Q: What surface of the target does the binder cover?

A: The target is a bacterial tRNA 2'-O-methylase, possibly just one domain of it. The binder, a 67-residue minibinder, lays its first and third helices over two helical stretches and adjoining loops in the target's C-terminal portion. Every structure and binding outcome here is computed, not measured.

Q: These are the starting sequences.

Target: MKNIKFVKNTIKKECEDLGNVEDWFYRDHLLTVEKFAKELLRKLPAADEEILMLSVWLHDIQRVRGIKGDHAAAGAEEASRFLAELGYDKKIITAVKENIESHRCNSDDKMPSTIEGKILASADAMSHFVNDFYLDIATTSGKSTKQFKKWALEKIDRDYNKKIFFDFAKKMVEKQHDIILRFLEL

Binder: MSDESRKILVDNLSELIEVMSSLGFPPEVDRLRRVIENASRTSEEEIREEFKKALRAYFEYLERESS

The two are predicted to dock like this:
Amino acid sequence: MKNIKFVKNTIKKECEDLGNVEDWFYRDHLLTVEKFAKELLRKLPAADEEILMLSVWLHDIQRVRGIKGDHAAAGAEEASRFLAELGYDKKIITAVKENIESHRCNSDDKMPSTIEGKILASADAMSHFVNDFYLDIATTSGKSTKQFKKWALEKIDRDYNKKIFFDFAKKMVEKQHDIILRFLEL
Amino acid sequence: MSDESRKILVDNLSELIEVMSSLGFPPEVDRLRRVIENASRTSEEEIREEFKKALRAYFEYLERESS
Repeated sequence: MKNIKFVKNTIKKECEDLGNVEDWFYRDHLLTVEKFAKELLRKLPAADEEILMLSVWLHDIQRVRGIKGDHAAAGAEEASRFLAELGYDKKIITAVKENIESHRCNSDDKMPSTIEGKILASADAMSHFVNDFYLDIATTSGKSTKQFKKWALEKIDRDYNKKIFFDFAKKMVEKQHDIILRFLEL
Repeated sequence: MSDESRKILVDNLSELIEVMSSLGFPPEVDRLRRVIENASRTSEEEIREEFKKALRAYFEYLERESS
């Protein structure tokens, strides 16, 4: 696990320096995903911590580096390249790549098949309920309230019912989910 | 900022004001009505920030109600 801190610090610095993401992205999204991933890991000790933490810090590398293309697939390829440059073995690179490819859990993606992939998808979705994700989209997307609510009803269903793979994890954010859903149904 | 973008934000705020008014947020409602009144003289960023503040207050109300 020699390079997890280096990977984290590299992504942090790139969020700050490259200008492809807002100032809040590291602080409010990536740190929150890390927090939930660590909480889930404590309850799921079969998960490989190194594979999980690499997956957490690299899952949005496509946005951080401003890479064109499909978010999951292009991000997985870039993460694979980055880890290869750092000298990670192929088993770790393959596992992280697969976790990133599957983390969105939409109809076009391969679904998570490993415990680390399920934790990543779960932690990513959980972060949306406790940070400003829905508030930011409501205020910055240019959508009318009707357009926003239609989009958000579909997004909240995927985040809560498809991306969170553990009942105990759903309970951790259930109150926040219910609050957002009440707003969307008004 | 374009007139259309500002109009969308103002329309969204007006809808939120109706909900908050029915729930008894008079100080926030009065402030938000002033934001709408002055929208043509207010930056889009400032309008968005007021909207986000109002949404956060509404979510905090819903959180307290569910406790």

Each variant is compared with the parent sequence, the best binder so far. How is binding affected by I8V?

A: It isn't, really, according to the prediction. In the binder's first helix, isoleucine and the smaller valine both just graze target loop residues G142, K143 and S144. I8 stays.

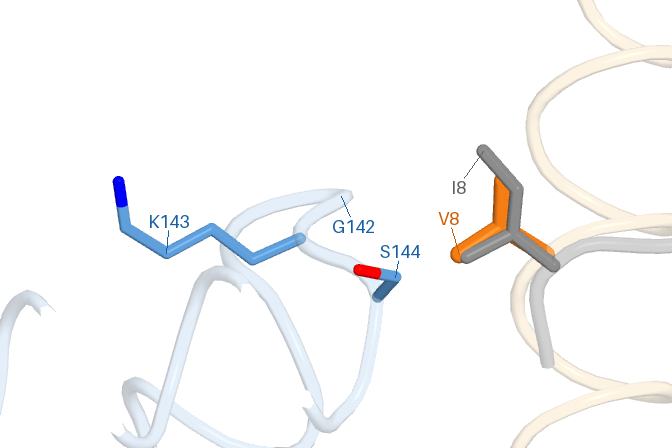
I8V beside target G142, K143 and S144, with the old side chain gray, the new one orange and target residues blue. Throughout, dashed lines are the polar contacts of just the one model drawn; some don't hold up in repeat predictions, and the text doesn't count them.

Q: Should I8T be considered a gain-of-binding variant?

A: No, predicted binding is neutral, so I8 stays again. Polar threonine skims the same loop. The salt bridge from binder E65 to target R182 disappears without evident cost, suggesting it matters little.

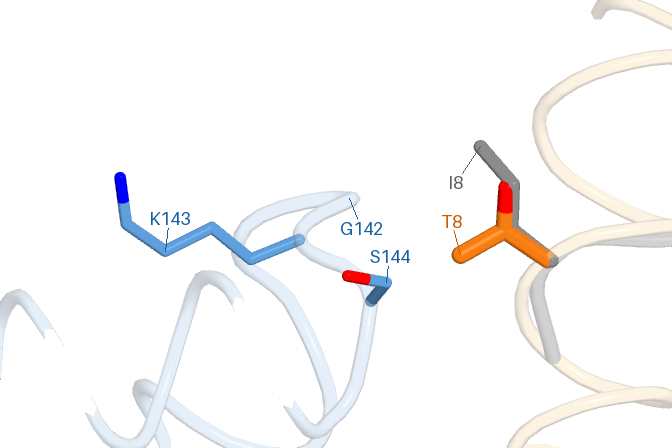
I8T beside target G142, K143 and S144.

Q: Does L62V give the target a stronger partner?

A: No, a weaker one is predicted. Valine, in the third helix, still rests against target I179 and R182. However, binder V19 replaces Y58 in contacting target L186, and the E65 bridge is lost. The shorter side chain may subtly alter how the helix sits.

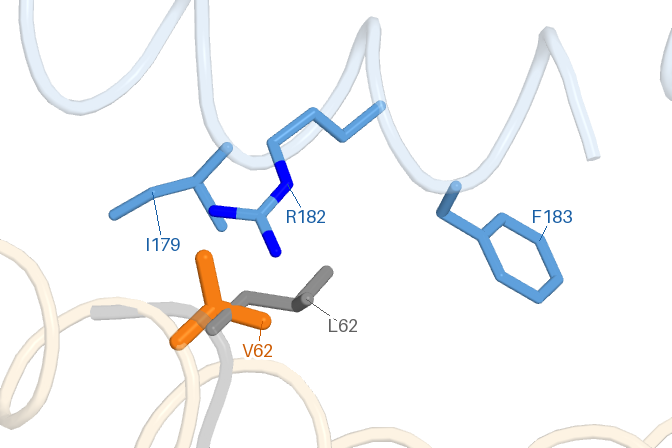
L62V with target I179, R182 and F183.

Q: True or false: L62R would outperform the parent sequence.

A: False, it is predicted to underperform badly, with no reliable bound arrangement. Arginine brings a positive charge to where leucine meets target I179 and R182, probably suiting neither the hydrophobic residue nor the positive one.

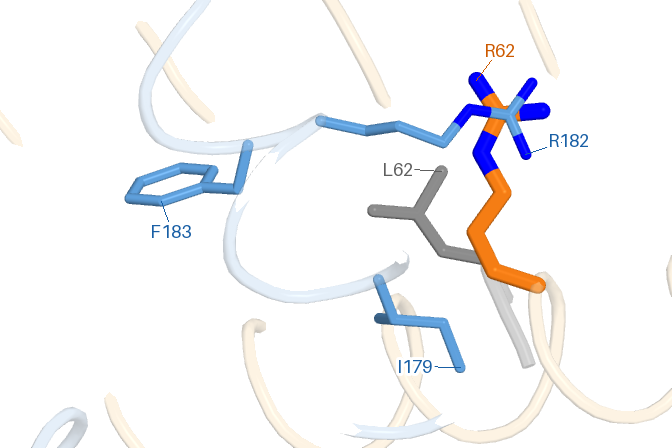
L62R with target I179, R182 and F183.

Q: What does N12D do to binding?

A: Predicted binding falls sharply, and the binder's placement becomes uncertain. N12, in the first helix, hydrogen-bonds to the backbone of target K143 and T145 and to the T145 side chain, while lying against S144. Aspartate has a similar shape, but it adds charge and cannot donate hydrogen bonds, which likely breaks this network.

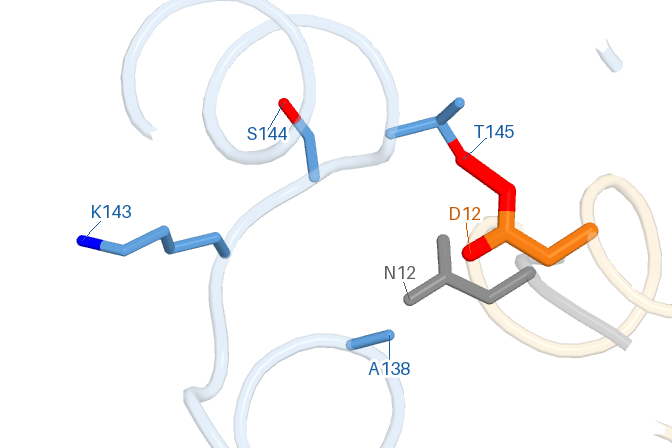
N12D with target A138, K143, S144 and T145.

Q: Is L9F+R48H+R56Y a gain-of-binding variant?

A: No, it loses heavily in the prediction and has no dependable pose. In the parent sequence, L9 brushes target T139, R48 lies on T139 and T140, and R56 touches L135 and forms a salt bridge with D132. Tyrosine cannot keep that bridge, but the three effects cannot be separated.

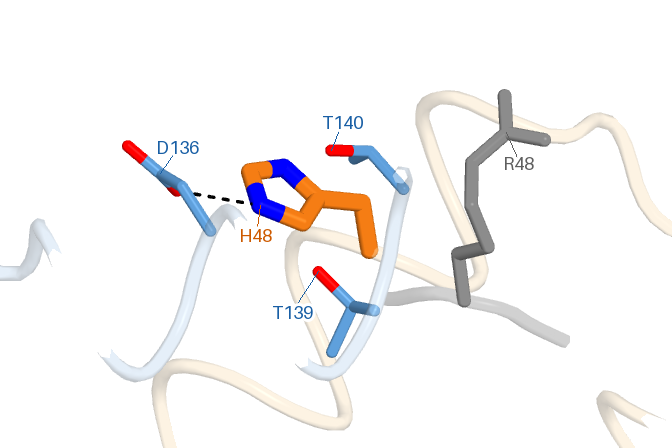
R48H with target D136, T139 and T140.

Q: Would R48L+F51S+L62I make a stronger partner?

A: No, a much weaker one is expected, with no convincing complex. Binder R48 and F51 both cover target T139, and serine removes an aromatic surface there. Isoleucine also reshapes the side chain facing target I179 and R182. Any of these could contribute.

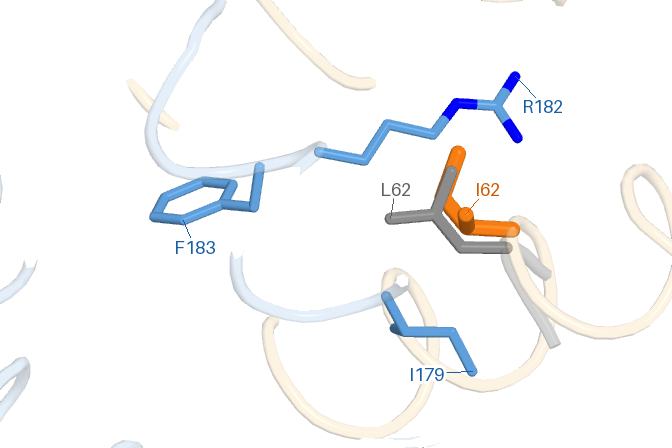
L62I with target I179, R182 and F183.

Q: True or false: A54G would outperform the parent sequence.

A: True, it is predicted to do better, and it joins the parent sequence. Neither alanine nor glycine at this third-helix position touches the target consistently. The contacts don't explain the gain, and glycine usually destabilizes helices.

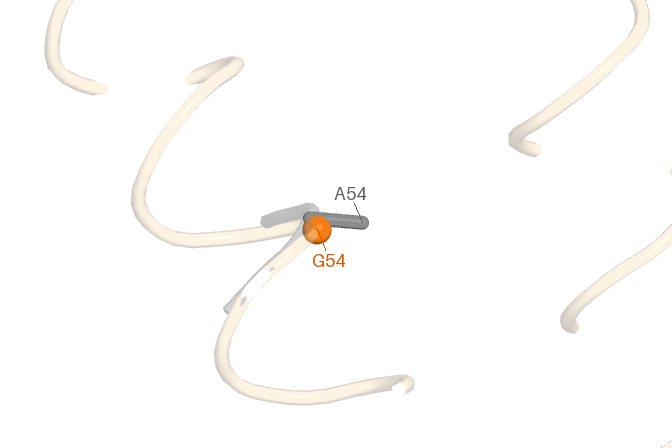
A54G, with no target residue near enough to draw.

Q: How is binding affected by L9V+K52S+E63T?

A: Very negatively in the model, which cannot place the binder reliably. K52, in the third helix, forms salt bridges with target D132 and D136 and leans on T139. Short, neutral serine cannot replace those bridges. That is a plausible cause, though the substitutions also alter L9 near target T139 and E63 against target I179.

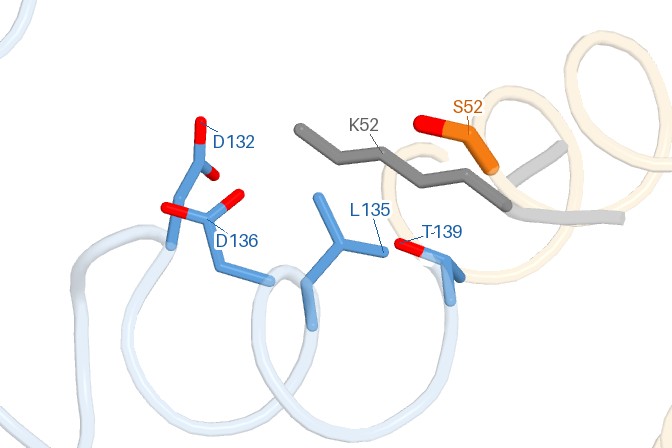
K52S with target D132, L135, D136 and T139.

Q: Does N12T count as a gain-of-binding variant?

A: No, the predicted loss is large, with no trustworthy pose. Threonine can donate a hydrogen bond, but it is shorter and branches near the backbone. Together with N12D, this suggests that the target's K143–T145 segment needs both the reach and the bonding pattern of asparagine's amide.

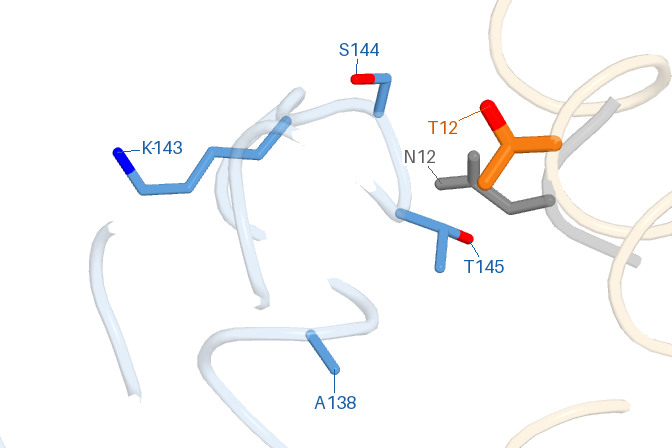
N12T laid onto the parent's pose, with target A138, K143, S144 and T145.

Q: Does E15A+K52Y+L55H give the target a stronger partner?

A: No, a far weaker one is predicted, and its position is unresolved. The substitutions remove E15's hydrogen bond to target T145 and K52's charge beside the target aspartates. They also put polar histidine where L55 nestles against target L135 and F183. None can be singled out.

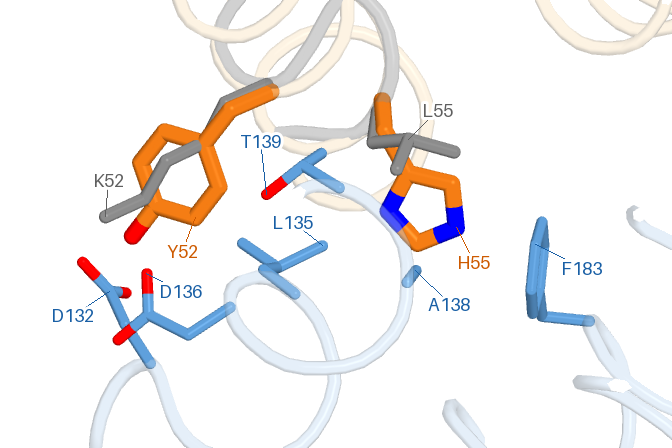
K52Y+L55H laid onto the parent's pose, with target D132, L135, D136, T139 and F183.

Q: True or false: L13I would beat the parent sequence.

A: True, modelled binding improves, and I13 is carried forward with G54. Neither leucine nor isoleucine makes lasting target contact from this first-helix position. Packing within the binder might change, but the interface contacts offer no explanation.

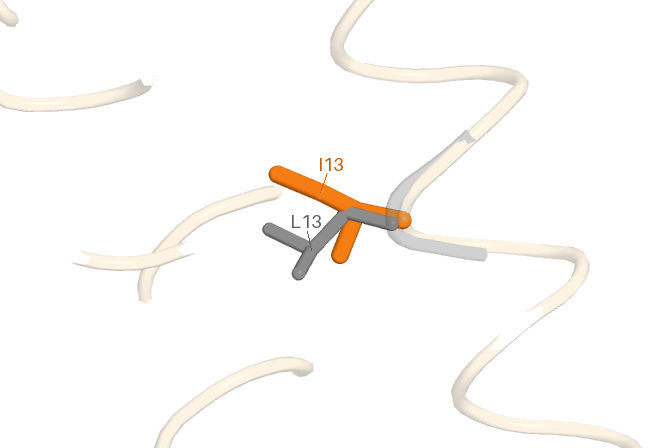
L13I, with no target residue near enough to draw.

Q: How does R56D affect binding?

A: Negatively, in the prediction. Binder R56 pairs with target D132 and touches L135. Aspartate replaces that attraction with neighbouring negative charges, the likely cause of the decline. Binder K52 also stops packing against D132, and R48 loses a hydrogen bond to the target's T139 backbone.

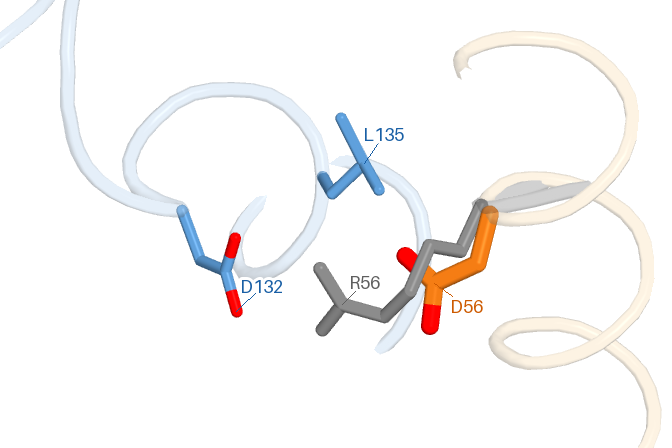
R56D with target D132 and L135.

Q: Should L9R be considered a gain-of-binding variant?

A: No, it is expected to lose severely, with no credible pose. Binder L9 only grazes target T139, so lost contact hardly explains this. A long, charged side chain may be difficult to accommodate there, or may disturb the binder's fold.

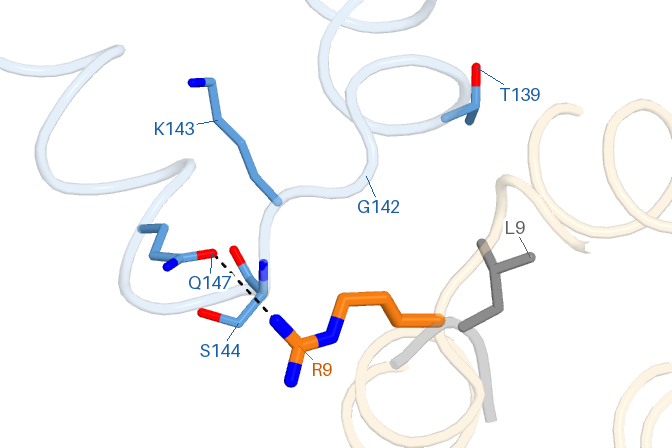
L9R with target T139, G142, K143, S144 and Q147.

Q: Is R48F a stronger partner for the target?

A: No, an equivalent one is predicted, so R48 stays. Arginine hydrogen-bonds to the target's T139 backbone and lies on T140, whereas phenylalanine packs against both threonines. Other contacts shift: binder L62 gains a backbone hydrogen bond to target R182, for example, while V19 leaves target L186. A positive charge seems unnecessary at position 48.

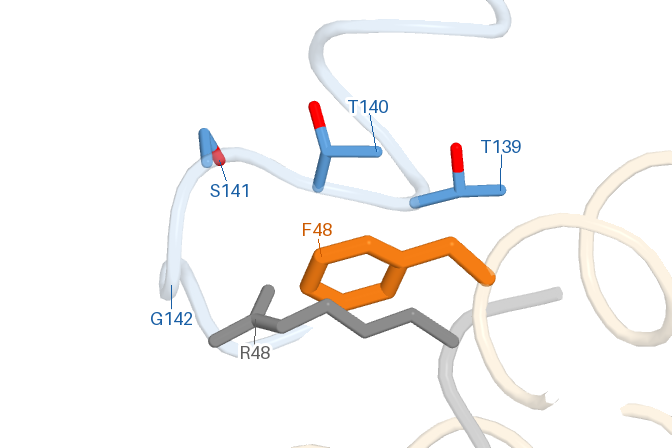
R48F with target T139, T140, S141 and G142.

Q: True or false: R48K+F59N+L62V would outperform the parent sequence.

A: False, it is predicted to fall far short, with no well-defined complex. Lysine keeps the charge near target T139. Asparagine puts a polar group where F59 meets target I179, I180 and F183, and valine shortens L62, now against target R182 and F183. L62V was already unfavorable alone in an earlier background, and losing F59's hydrophobic surface may compound that.

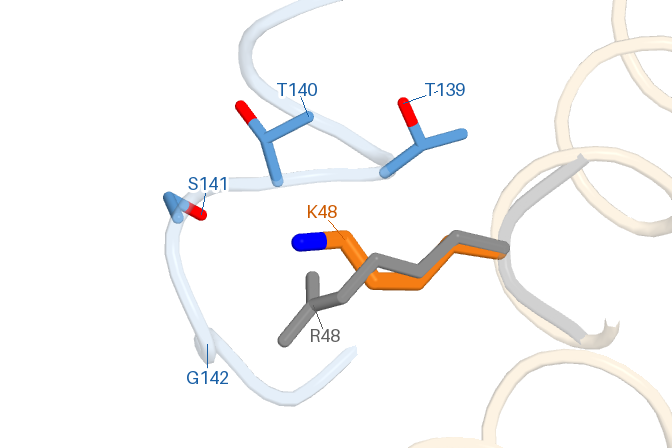
R48K laid onto the parent's pose, with target T139, T140, S141 and G142.

Q: How is binding affected by M20L+Y58L+F59V?

A: Positively, the prediction says, and all three are kept. Binder position 20 has no regular target contact before or after. L58 preserves tyrosine's packing on target F183 and L186. V59 keeps F183 but gives up I179 and I180, while binder L62 gains target L186. Smaller hydrophobic side chains may let the helix settle better, though no single substitution can take the credit.

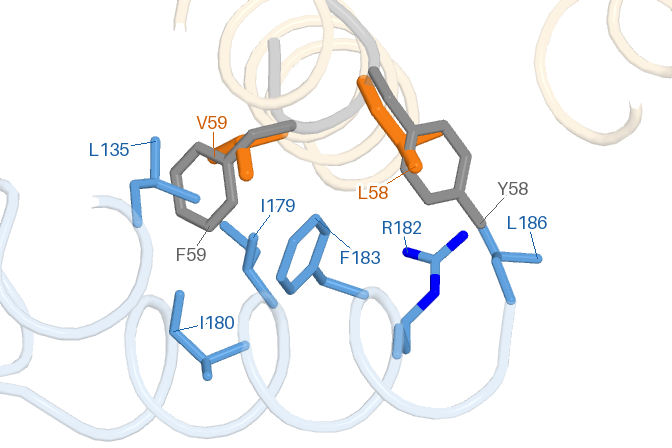
Y58L+F59V with target L135, I179, I180, R182, F183 and L186.

Q: Which design is best overall?

A: The one carrying L13I+M20L+A54G+Y58L+F59V. Its predicted binding is far better than the starting design's, and its interface is modelled with confidence.

Final binder: MSDESRKILVDNISELIEVLSSLGFPPEVDRLRRVIENASRTSEEEIREEFKKGLRALVEYLERESS

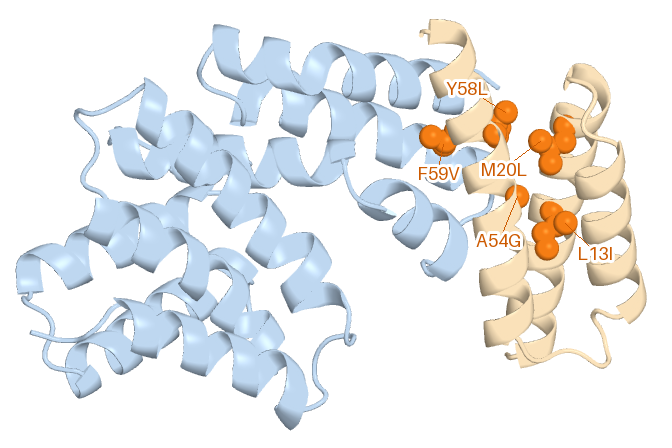
The final complex, with the target pale blue, the binder pale orange and side chains that differ from the start as orange spheres.

Q: What does this target want from a binder?

A: The predictions favor asparagine at binder position 12, hydrogen-bonding to target K143 and T145. They favor positive side chains at 52 and 56 facing target D132 and D136, although only 56 is tested alone.

They also favor a hydrophobic face at binder positions 55, 58, 59 and 62 over target L135, F183 and L186. Leucine is preferred at 62, while 58 and 59 need not be aromatic. Target T139 and T140 accept arginine or phenylalanine from position 48, with binder F51 alongside. Position 8 tolerates smaller residues, and I13 and G54 are favored despite making no steady target contact.

The modelled outcomes argue against aspartate or threonine at binder position 12, arginine at 9 or 62, valine at 62 and negative charge at 56. Polar residues at 51, 55 or 59 also look risky, though that evidence comes only from combined substitutions.